# Nanobody edits against a Ruminococcus YabP family protein

Target, a YabP family protein from Ruminococcus: MDFCSLSTTLHIVENRDVLVENCRRILELNDVLVRLRTGRLSIQIWGQGLTVTDLNAGGVRVSGEIRNVELTPVGA

Starting nanobody, numbered sequentially along the chain: QVQLVESGGGLVQVGGSLRLSCVVSGSDFSDSDVGWYRQAPGKRREMVADIYDDDEIVYAGSVKGRFTISRDNAKKTSYLQMNNVKPEDTGVYYCRLYDGNSYWGQGTQVTVSS

Predicted structure:
């Protein structure tokens, strides 16, 4: 995929939003956990009342009460 | 040129059902991920359901158990079956295709009335 060489940027806004640029897939979505896959990272976001909205250019916004963001490189 | 055309929207009573379709042209549909999003006035475009090229499916919690996403690769079409609809399901429903780039349709209006 041509986008595998691009950096992924996360913006964390207080404990309310995580904006993930260049998100490829949502792997899991429920009230307390959102798991995302970018080209280079697996991202786990834990919290309460979590929802996912579109962020232009292939990104997503995860909103709610954010408690933990864990980044794992793909292939590590 | 990739084009997505949503259809099947309209007026539906609370508790009723509606089936949305998204026909895709200009792409190798079978290698792409498909999603449905919705937008109510004054709100962000909310994820509803995704179906991936390996047929894995993810739903937003607010629709799980009521909506069903599916795809027919031969017809290059995705479907969103909406059952037991609620007033909060009102909005414009957009189909999204992802193949490394994101493509969107123009949307179809769903209005849930009591």
């Amino acid at each position: 995929m041509d986008f595998c060489s691009l950096s992924t940027t996360l913006h964390i806004v207080e404990n309310r939003d995580v904006l993930v640029e260049n998100c490829r897939r949502i792997l899991e979505l429920n009230d307390v956990l959102v798991r995302l896959r970018t080209g280079r990272l697996s991202i786990q976001i834990w919290g309460q009342g979590l929802t996912v909205t579109d962020l232009n250019a292939g990104g997503v916004r995860v909103s709610g009460e954010i408690r933990n963001v864990e980044l794992t490189p793909v292939g590590a | 040129q990739v084009q997505l055309v949503e259809s099947g929207g309209g007026l539906v009573q609370v508790g009723g059902s509606l089936r949305l379709s998204c026909v895709v042209s200009g792409s190798d549909f079978s290698d792409s991920d498909v999603g449905w999003y919705r937008q109510a006035p004054g709100k962000r475009r909310e994820m509803v359901a995704d179906i991936y090229d390996d047929d894995e499916i993810v739903y937003a919690g607010s629709v799980k158990g009521r909506f069903t996403i599916s795809r027919d690769n031969a017809k290059k079409t995705s479907y969103l079956q909406m059952n037991n609809v609620k007033p909060e399901d009102t909005g414009v429903y957009y189909c999204r295709l992802y193949d490394g780039n994101s493509y969107w349709g123009q949307g179809t209006q769903v209005t849930v009335s009591s």

All structures and effects on binding were predicted by a model, and nothing was measured in the lab.

## Round 1: Asp28 to Tyr, Glu56 to Ser, Asn101 to Asp

Grafting these edits, one per CDR, onto the starting nanobody left its predicted grip about the same. None of the positions touched the target consistently, before or after. The starting design remained the parent sequence.

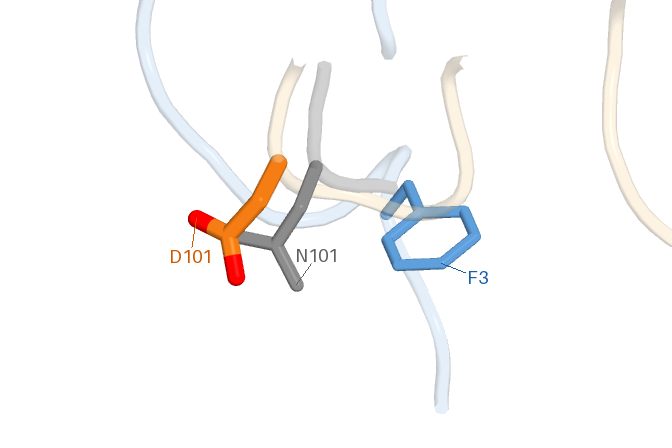
Asn101 to Asp near target Phe3, with the old side chain gray, the new one orange and the target blue. Here and below, any dashes link polar atoms that lie close in one sampled model; the description keeps to bonds found in a majority of the models.

## Round 2: Ser102 to His

With this CDR3 edit, binding was expected to be comparable. Histidine rested against target Gly58, which serine had only grazed. Binder Arg45 gained a salt bridge to target Asp54, and binder Asp54 replaced Asp33 in pairing with target Arg25, but binder Tyr98 left target Arg24. These shifts may have cancelled out, and the edit was dropped.

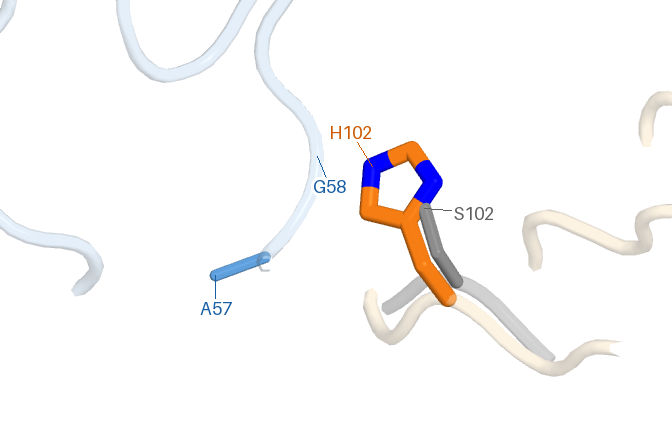
Ser102 to His, with target Ala57 and Gly58.

## Round 3: Asp33 to Glu, Gly100 to Asp

This pair diminished predicted binding and was discarded. In CDR1, Asp33 had formed a salt bridge with target Arg25, whereas the longer glutamate only brushed target Arg24. Position 100 lost its faint contact with target Met1 and Phe3.

Binder Asp54 and Glu56 paired with Arg25 instead, but binder Arg45 lost its backbone hydrogen bond to target Asp54, and Tyr98 again left Arg24. Keeping the charge at 33 apparently did not preserve the fit, though either edit could have been responsible.

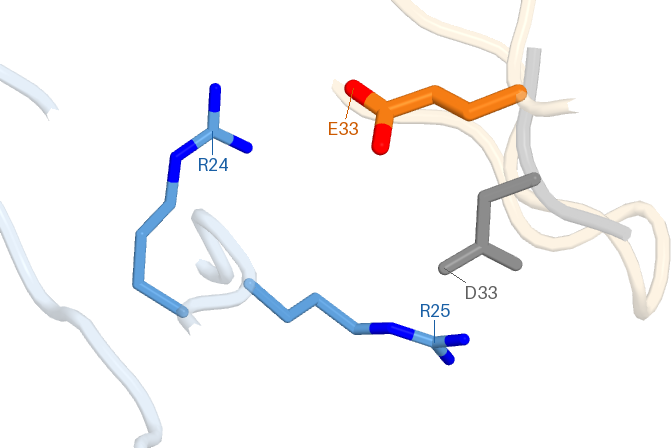
Asp33 to Glu, with target Arg24 and Arg25.

## Round 4: Tyr52 to His, Gly100 to Pro

The bottom line on these edits was improved predicted binding. In CDR2, histidine kept tyrosine's packing on target Arg25 and its hydrogen bond to the target Ile26 backbone, but no longer packed against Ile26. Pro100 made no lasting contact. The contacts did not explain the gain, although proline may have stiffened CDR3. Both edits entered the parent sequence.

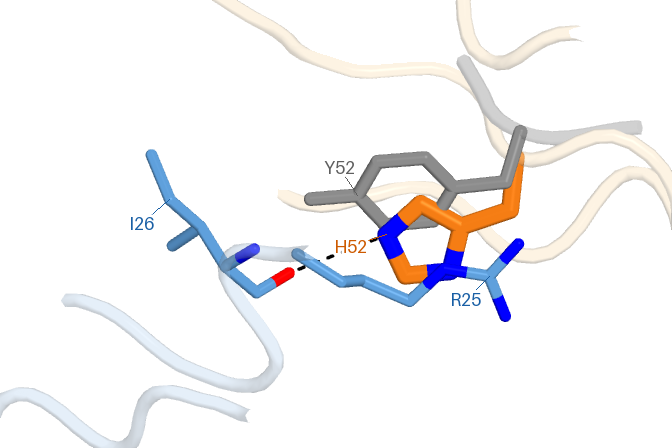
Tyr52 to His, with target Arg25 and Ile26.

## Round 5: Arg96 to Thr, Tyr98 to Glu

Our model estimated that these CDR3 edits left binding essentially unchanged. Arg96 had only skimmed target Asp54, Gly58 and Val60, while threonine hydrogen-bonded to target Arg24. Glu98 lay against Arg24 as tyrosine had and added a salt bridge. The new polar contacts may only have repaid the cost of shedding water, and neither edit was kept.

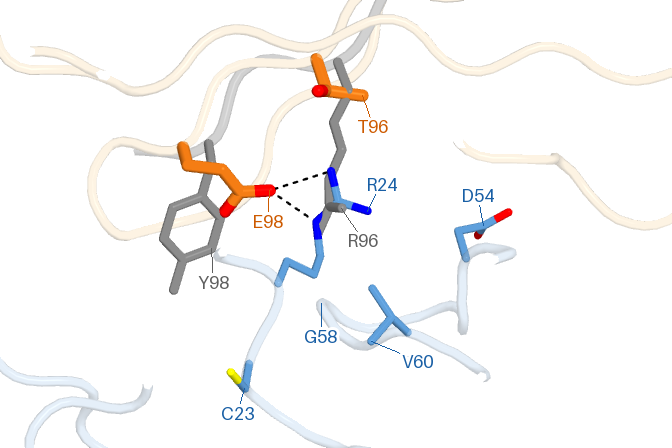
Arg96 to Thr and Tyr98 to Glu, with target Cys23, Arg24, Asp54, Gly58 and Val60.

## Round 6: Tyr98 to Arg

Introducing this edit into the parent sequence greatly loosened its predicted grip. Arginine still lay against target Arg24, but this placed two positive charges together, with target Arg25 next along the strand. Repulsion was the likely cause, consistent with the earlier tolerance of glutamate. Tyr98 stayed.

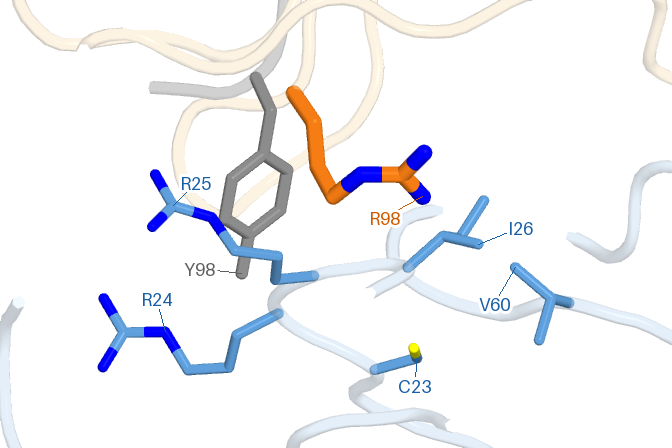
Tyr98 to Arg, with target Cys23, Arg24, Arg25, Ile26 and Val60.

## Round 7: Val58 to Ile, Tyr59 to Met, Pro100 to Thr

With these edits, binding was likely to be comparable. In CDR2, isoleucine kept valine's contact with target Ile26 and traded target Glu28 for Leu29, which Met59 grazed just as tyrosine had. Thr100 settled against target Leu6. The hydrophobic patch seemed to accept either branched residue at 58, and the parent sequence stood.

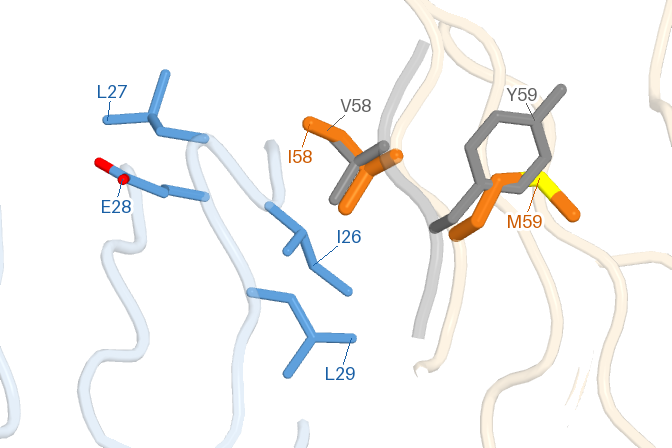
Val58 to Ile and Tyr59 to Met, with target Ile26, Leu27, Glu28 and Leu29.

## Round 8: Arg96 to Lys

This single edit enhanced predicted binding. Lysine formed a salt bridge with target Asp54, which arginine had scarcely reached, and binder Tyr98 gained contact with target Met1. In this version of CDR3, lysine probably placed its compact charge better. Lys96 joined the parent sequence.

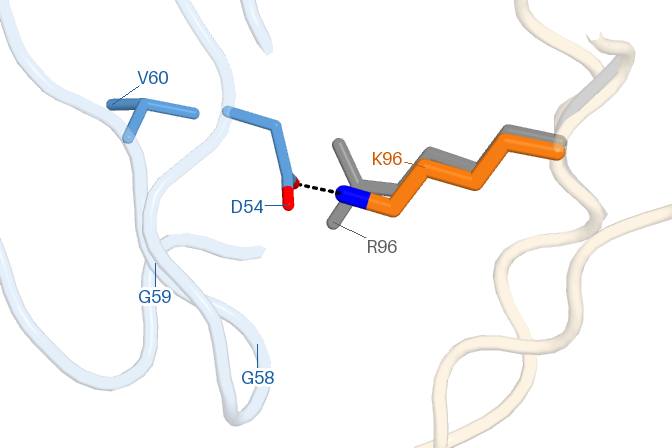
Arg96 to Lys, with target Asp54, Gly58, Gly59 and Val60.

## Round 9: Glu56 to Asp

The verdict on this CDR2 edit was no real change in predicted binding. Neither acid engaged the target steadily, and binder Tyr98 slipped off target Met1 at no evident cost. The edit was not retained.

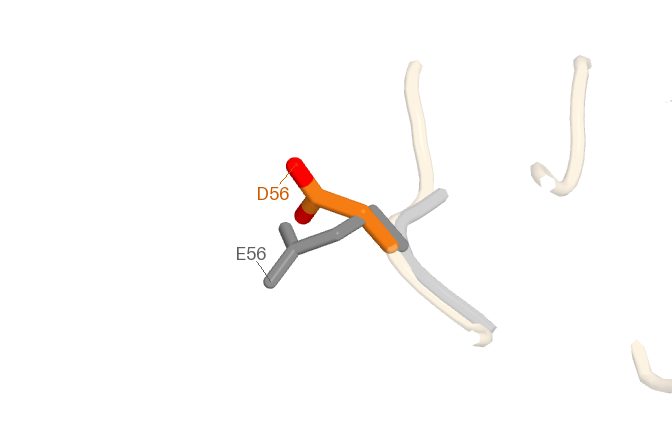
Glu56 to Asp, with no target residue close enough to draw.

## Round 10: Asp33 to Gly, Asp53 to Glu, Ser102 to Asp

Our model estimated that this set sharply diminished binding. Gly33 lost aspartate's salt bridge to target Arg25 and its contact with target Met1. Glu53 still paired with Arg25 but gave up a hydrogen bond to the Met1 backbone. Asp102, unlike serine, paired with target Arg24, but also sat near the negative target Asp54. Both the missing acid and the repulsion were plausible causes, and all three edits were dropped.

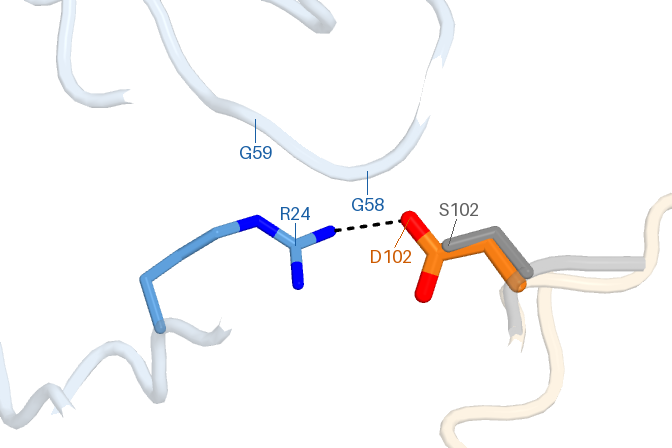
Ser102 to Asp, with target Arg24, Gly58 and Gly59.

## Round 11: Asp33 to Leu, Lys96 to Arg

Adding this pair to the parent sequence greatly loosened its predicted grip. The model could not place the binder reliably, so the new contacts were unknown. The edits replaced salt-bridge partners of both target Arg25 and target Asp54, and leucine could not have supplied the lost negative charge. Neither was kept.

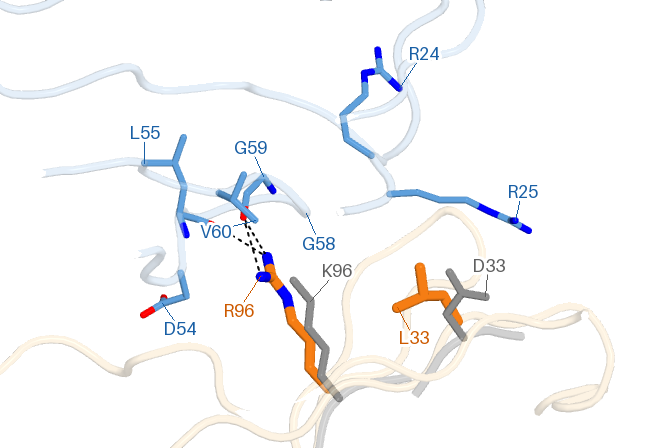
Asp33 to Leu and Lys96 to Arg, with target residues including Arg24, Arg25 and Asp54.

## Round 12: Ser30 to Ala, His52 to Tyr, Lys96 to Arg

With these edits, binding was expected to be far poorer. Position 30 stayed clear of the target, and Tyr52 reproduced histidine's contacts. Arg96 lost the salt bridge to target Asp54 and only brushed target Gly58 and Gly59, while binder Val58 came off target Glu28 and Leu29. The set reversed two earlier edits at once, so the cause could not be isolated. The parent sequence stood.

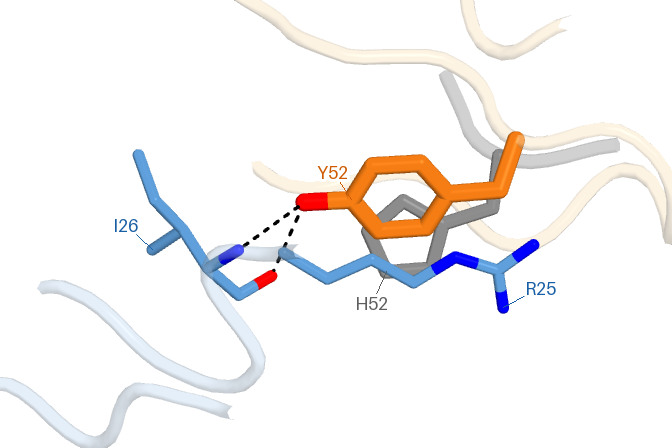
His52 to Tyr, with target Arg25 and Ile26.

## Round 13: Ser32 to Ala, Lys96 to Arg, Pro100 to Gly

Predicted binding was diminished by this combination. Position 32 made no steady contact either way. Arg96 found nothing to replace lysine's salt bridge with target Asp54, and Gly100 lost proline's light touch on target Arg24. The missing bridge, a looser CDR3 or both may have mattered, and the edits were discarded.

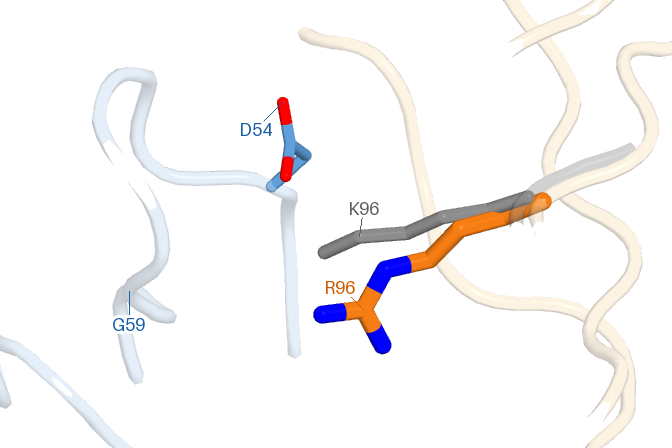
Lys96 to Arg, with target Asp54 and Gly59.

## Round 14: Asp28 to Tyr, Lys96 to Arg, Ser102 to Gly

The bottom line here was much improved predicted binding. Arg96 exchanged lysine's salt bridge for hydrogen bonds to the backbone of target Ala57, Gly58 and Gly59. Gly102 lay lightly against Ala57 and Gly58, and Tyr28 remained out of contact. In the binder's framework, Tyr37 gained packing on target Thr53, and Arg45 gained packing and a hydrogen bond with target Asp54.

Arg96 had made no such network alongside Ser102, so removing the serine side chain may have let it approach the target loop, though no variant isolated this. All three edits entered the parent sequence.

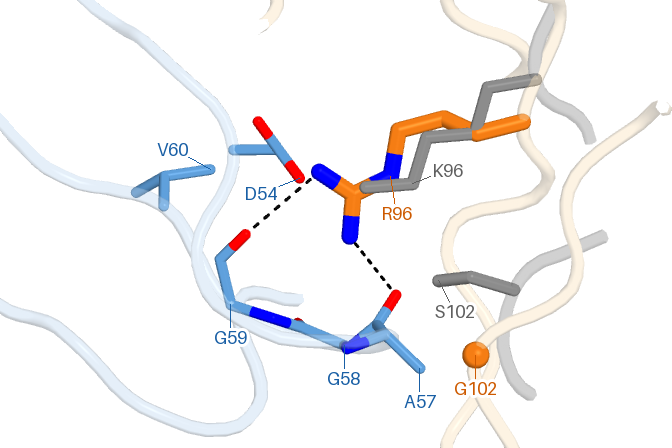
Lys96 to Arg and Ser102 to Gly, with target Asp54, Ala57, Gly58, Gly59 and Val60.

## Round 15: Tyr98 to Phe, Asn101 to Tyr, Gly102 to Met

Our model estimated that these CDR3 edits greatly diminished binding. Phe98 kept tyrosine's contact with target Arg24 but lost Cys23. Tyr101 grazed target Phe3 instead of Met1 and Ala57, and Met102 pressed against target Gly58. Binder Tyr37 left target Thr53, and binder Arg45 lost a hydrogen bond and a salt bridge to target Asp54. Added bulk may have shifted the binder, and the set was dropped.

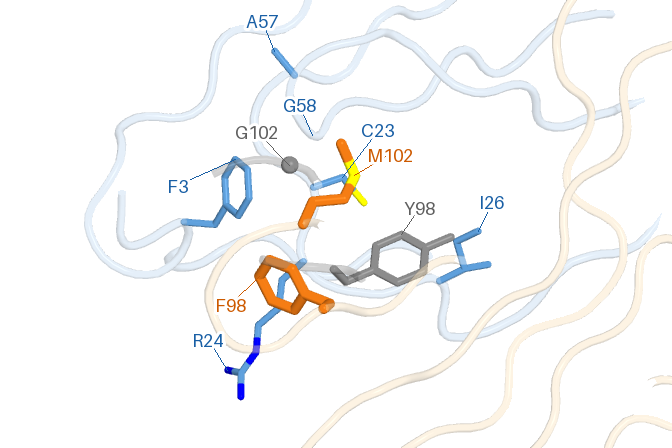
Tyr98 to Phe and Gly102 to Met, with target residues including Cys23, Arg24, Ala57 and Gly58.

## Round 16: Asp50 to Thr, Arg96 to Ser

Grafting this pair onto the parent sequence greatly loosened its predicted grip. In CDR2, Thr50 grazed target Ile26 as aspartate had. Ser96 hydrogen-bonded to target Arg24 but lost arginine's backbone network, and binder Trp104 lost its hydrogen bond to target Ala57. Threonine at 96 had been tolerated before that network existed, suggesting that losing it was the main cost. Neither edit was kept.

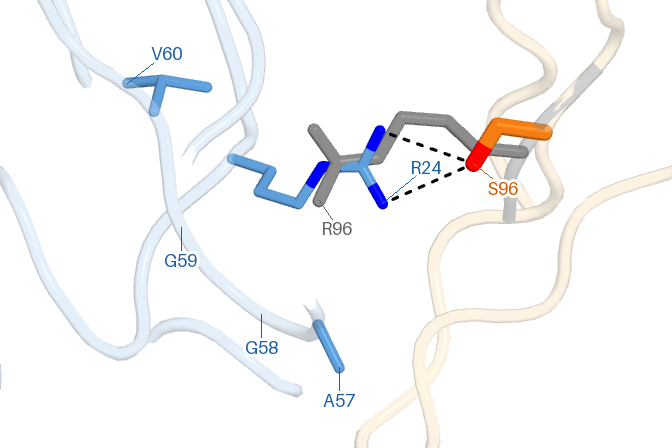
Arg96 to Ser, with target Arg24, Ala57, Gly58, Gly59 and Val60.

## Final design

The round 14 design was the best overall, with a confidently modelled interface and far better predicted binding than the start. It carried Asp28 to Tyr, Tyr52 to His, Gly100 to Pro and Ser102 to Gly, with position 96 back at arginine.

Final sequence: QVQLVESGGGLVQVGGSLRLSCVVSGSYFSDSDVGWYRQAPGKRREMVADIHDDDEIVYAGSVKGRFTISRDNAKKTSYLQMNNVKPEDTGVYYCRLYDPNGYWGQGTQVTVSS

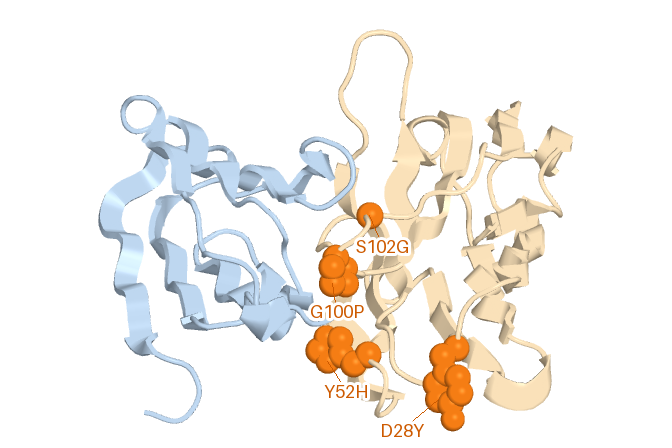
The final complex, with the target pale blue, the binder pale orange and side chains that differ from the start as orange spheres.

## What the target wants

At target Arg25, the predictions favored acidic partners, supplied by binder Asp33 and Asp53. Every set that replaced Asp33 fared worse, although each included other edits. Binder His52 packed on target Arg25 and Leu27 and hydrogen-bonded to the Ile26 backbone. Beside target Arg24, binder position 98 suited tyrosine and tolerated glutamate when paired with Thr96.

Around target Asp54 and Ala57 to Gly59, the predictions favored a long, positive hydrogen-bond donor at binder position 96: lysine alongside Ser102, or, better, arginine in the design with Gly102. In that design, binder Pro100 rested against target Met1, Asp2, Phe3 and Leu6.

The unedited framework carried much of the remaining interface. Binder Tyr37, Arg44, Arg45 and Trp104 covered target Thr53 and Asp54, while the nonpolar Met47 lay against target Ile26, Leu29 and Val52, joined at Ile26 by binder Val58 from CDR2.

The predictions argued most clearly against a positive charge at binder position 98. More tentatively, they disfavored replacing Asp33, putting an acid at 102 near target Asp54, and shortening Arg96 or adding bulk at 101 and 102 once the backbone network had formed.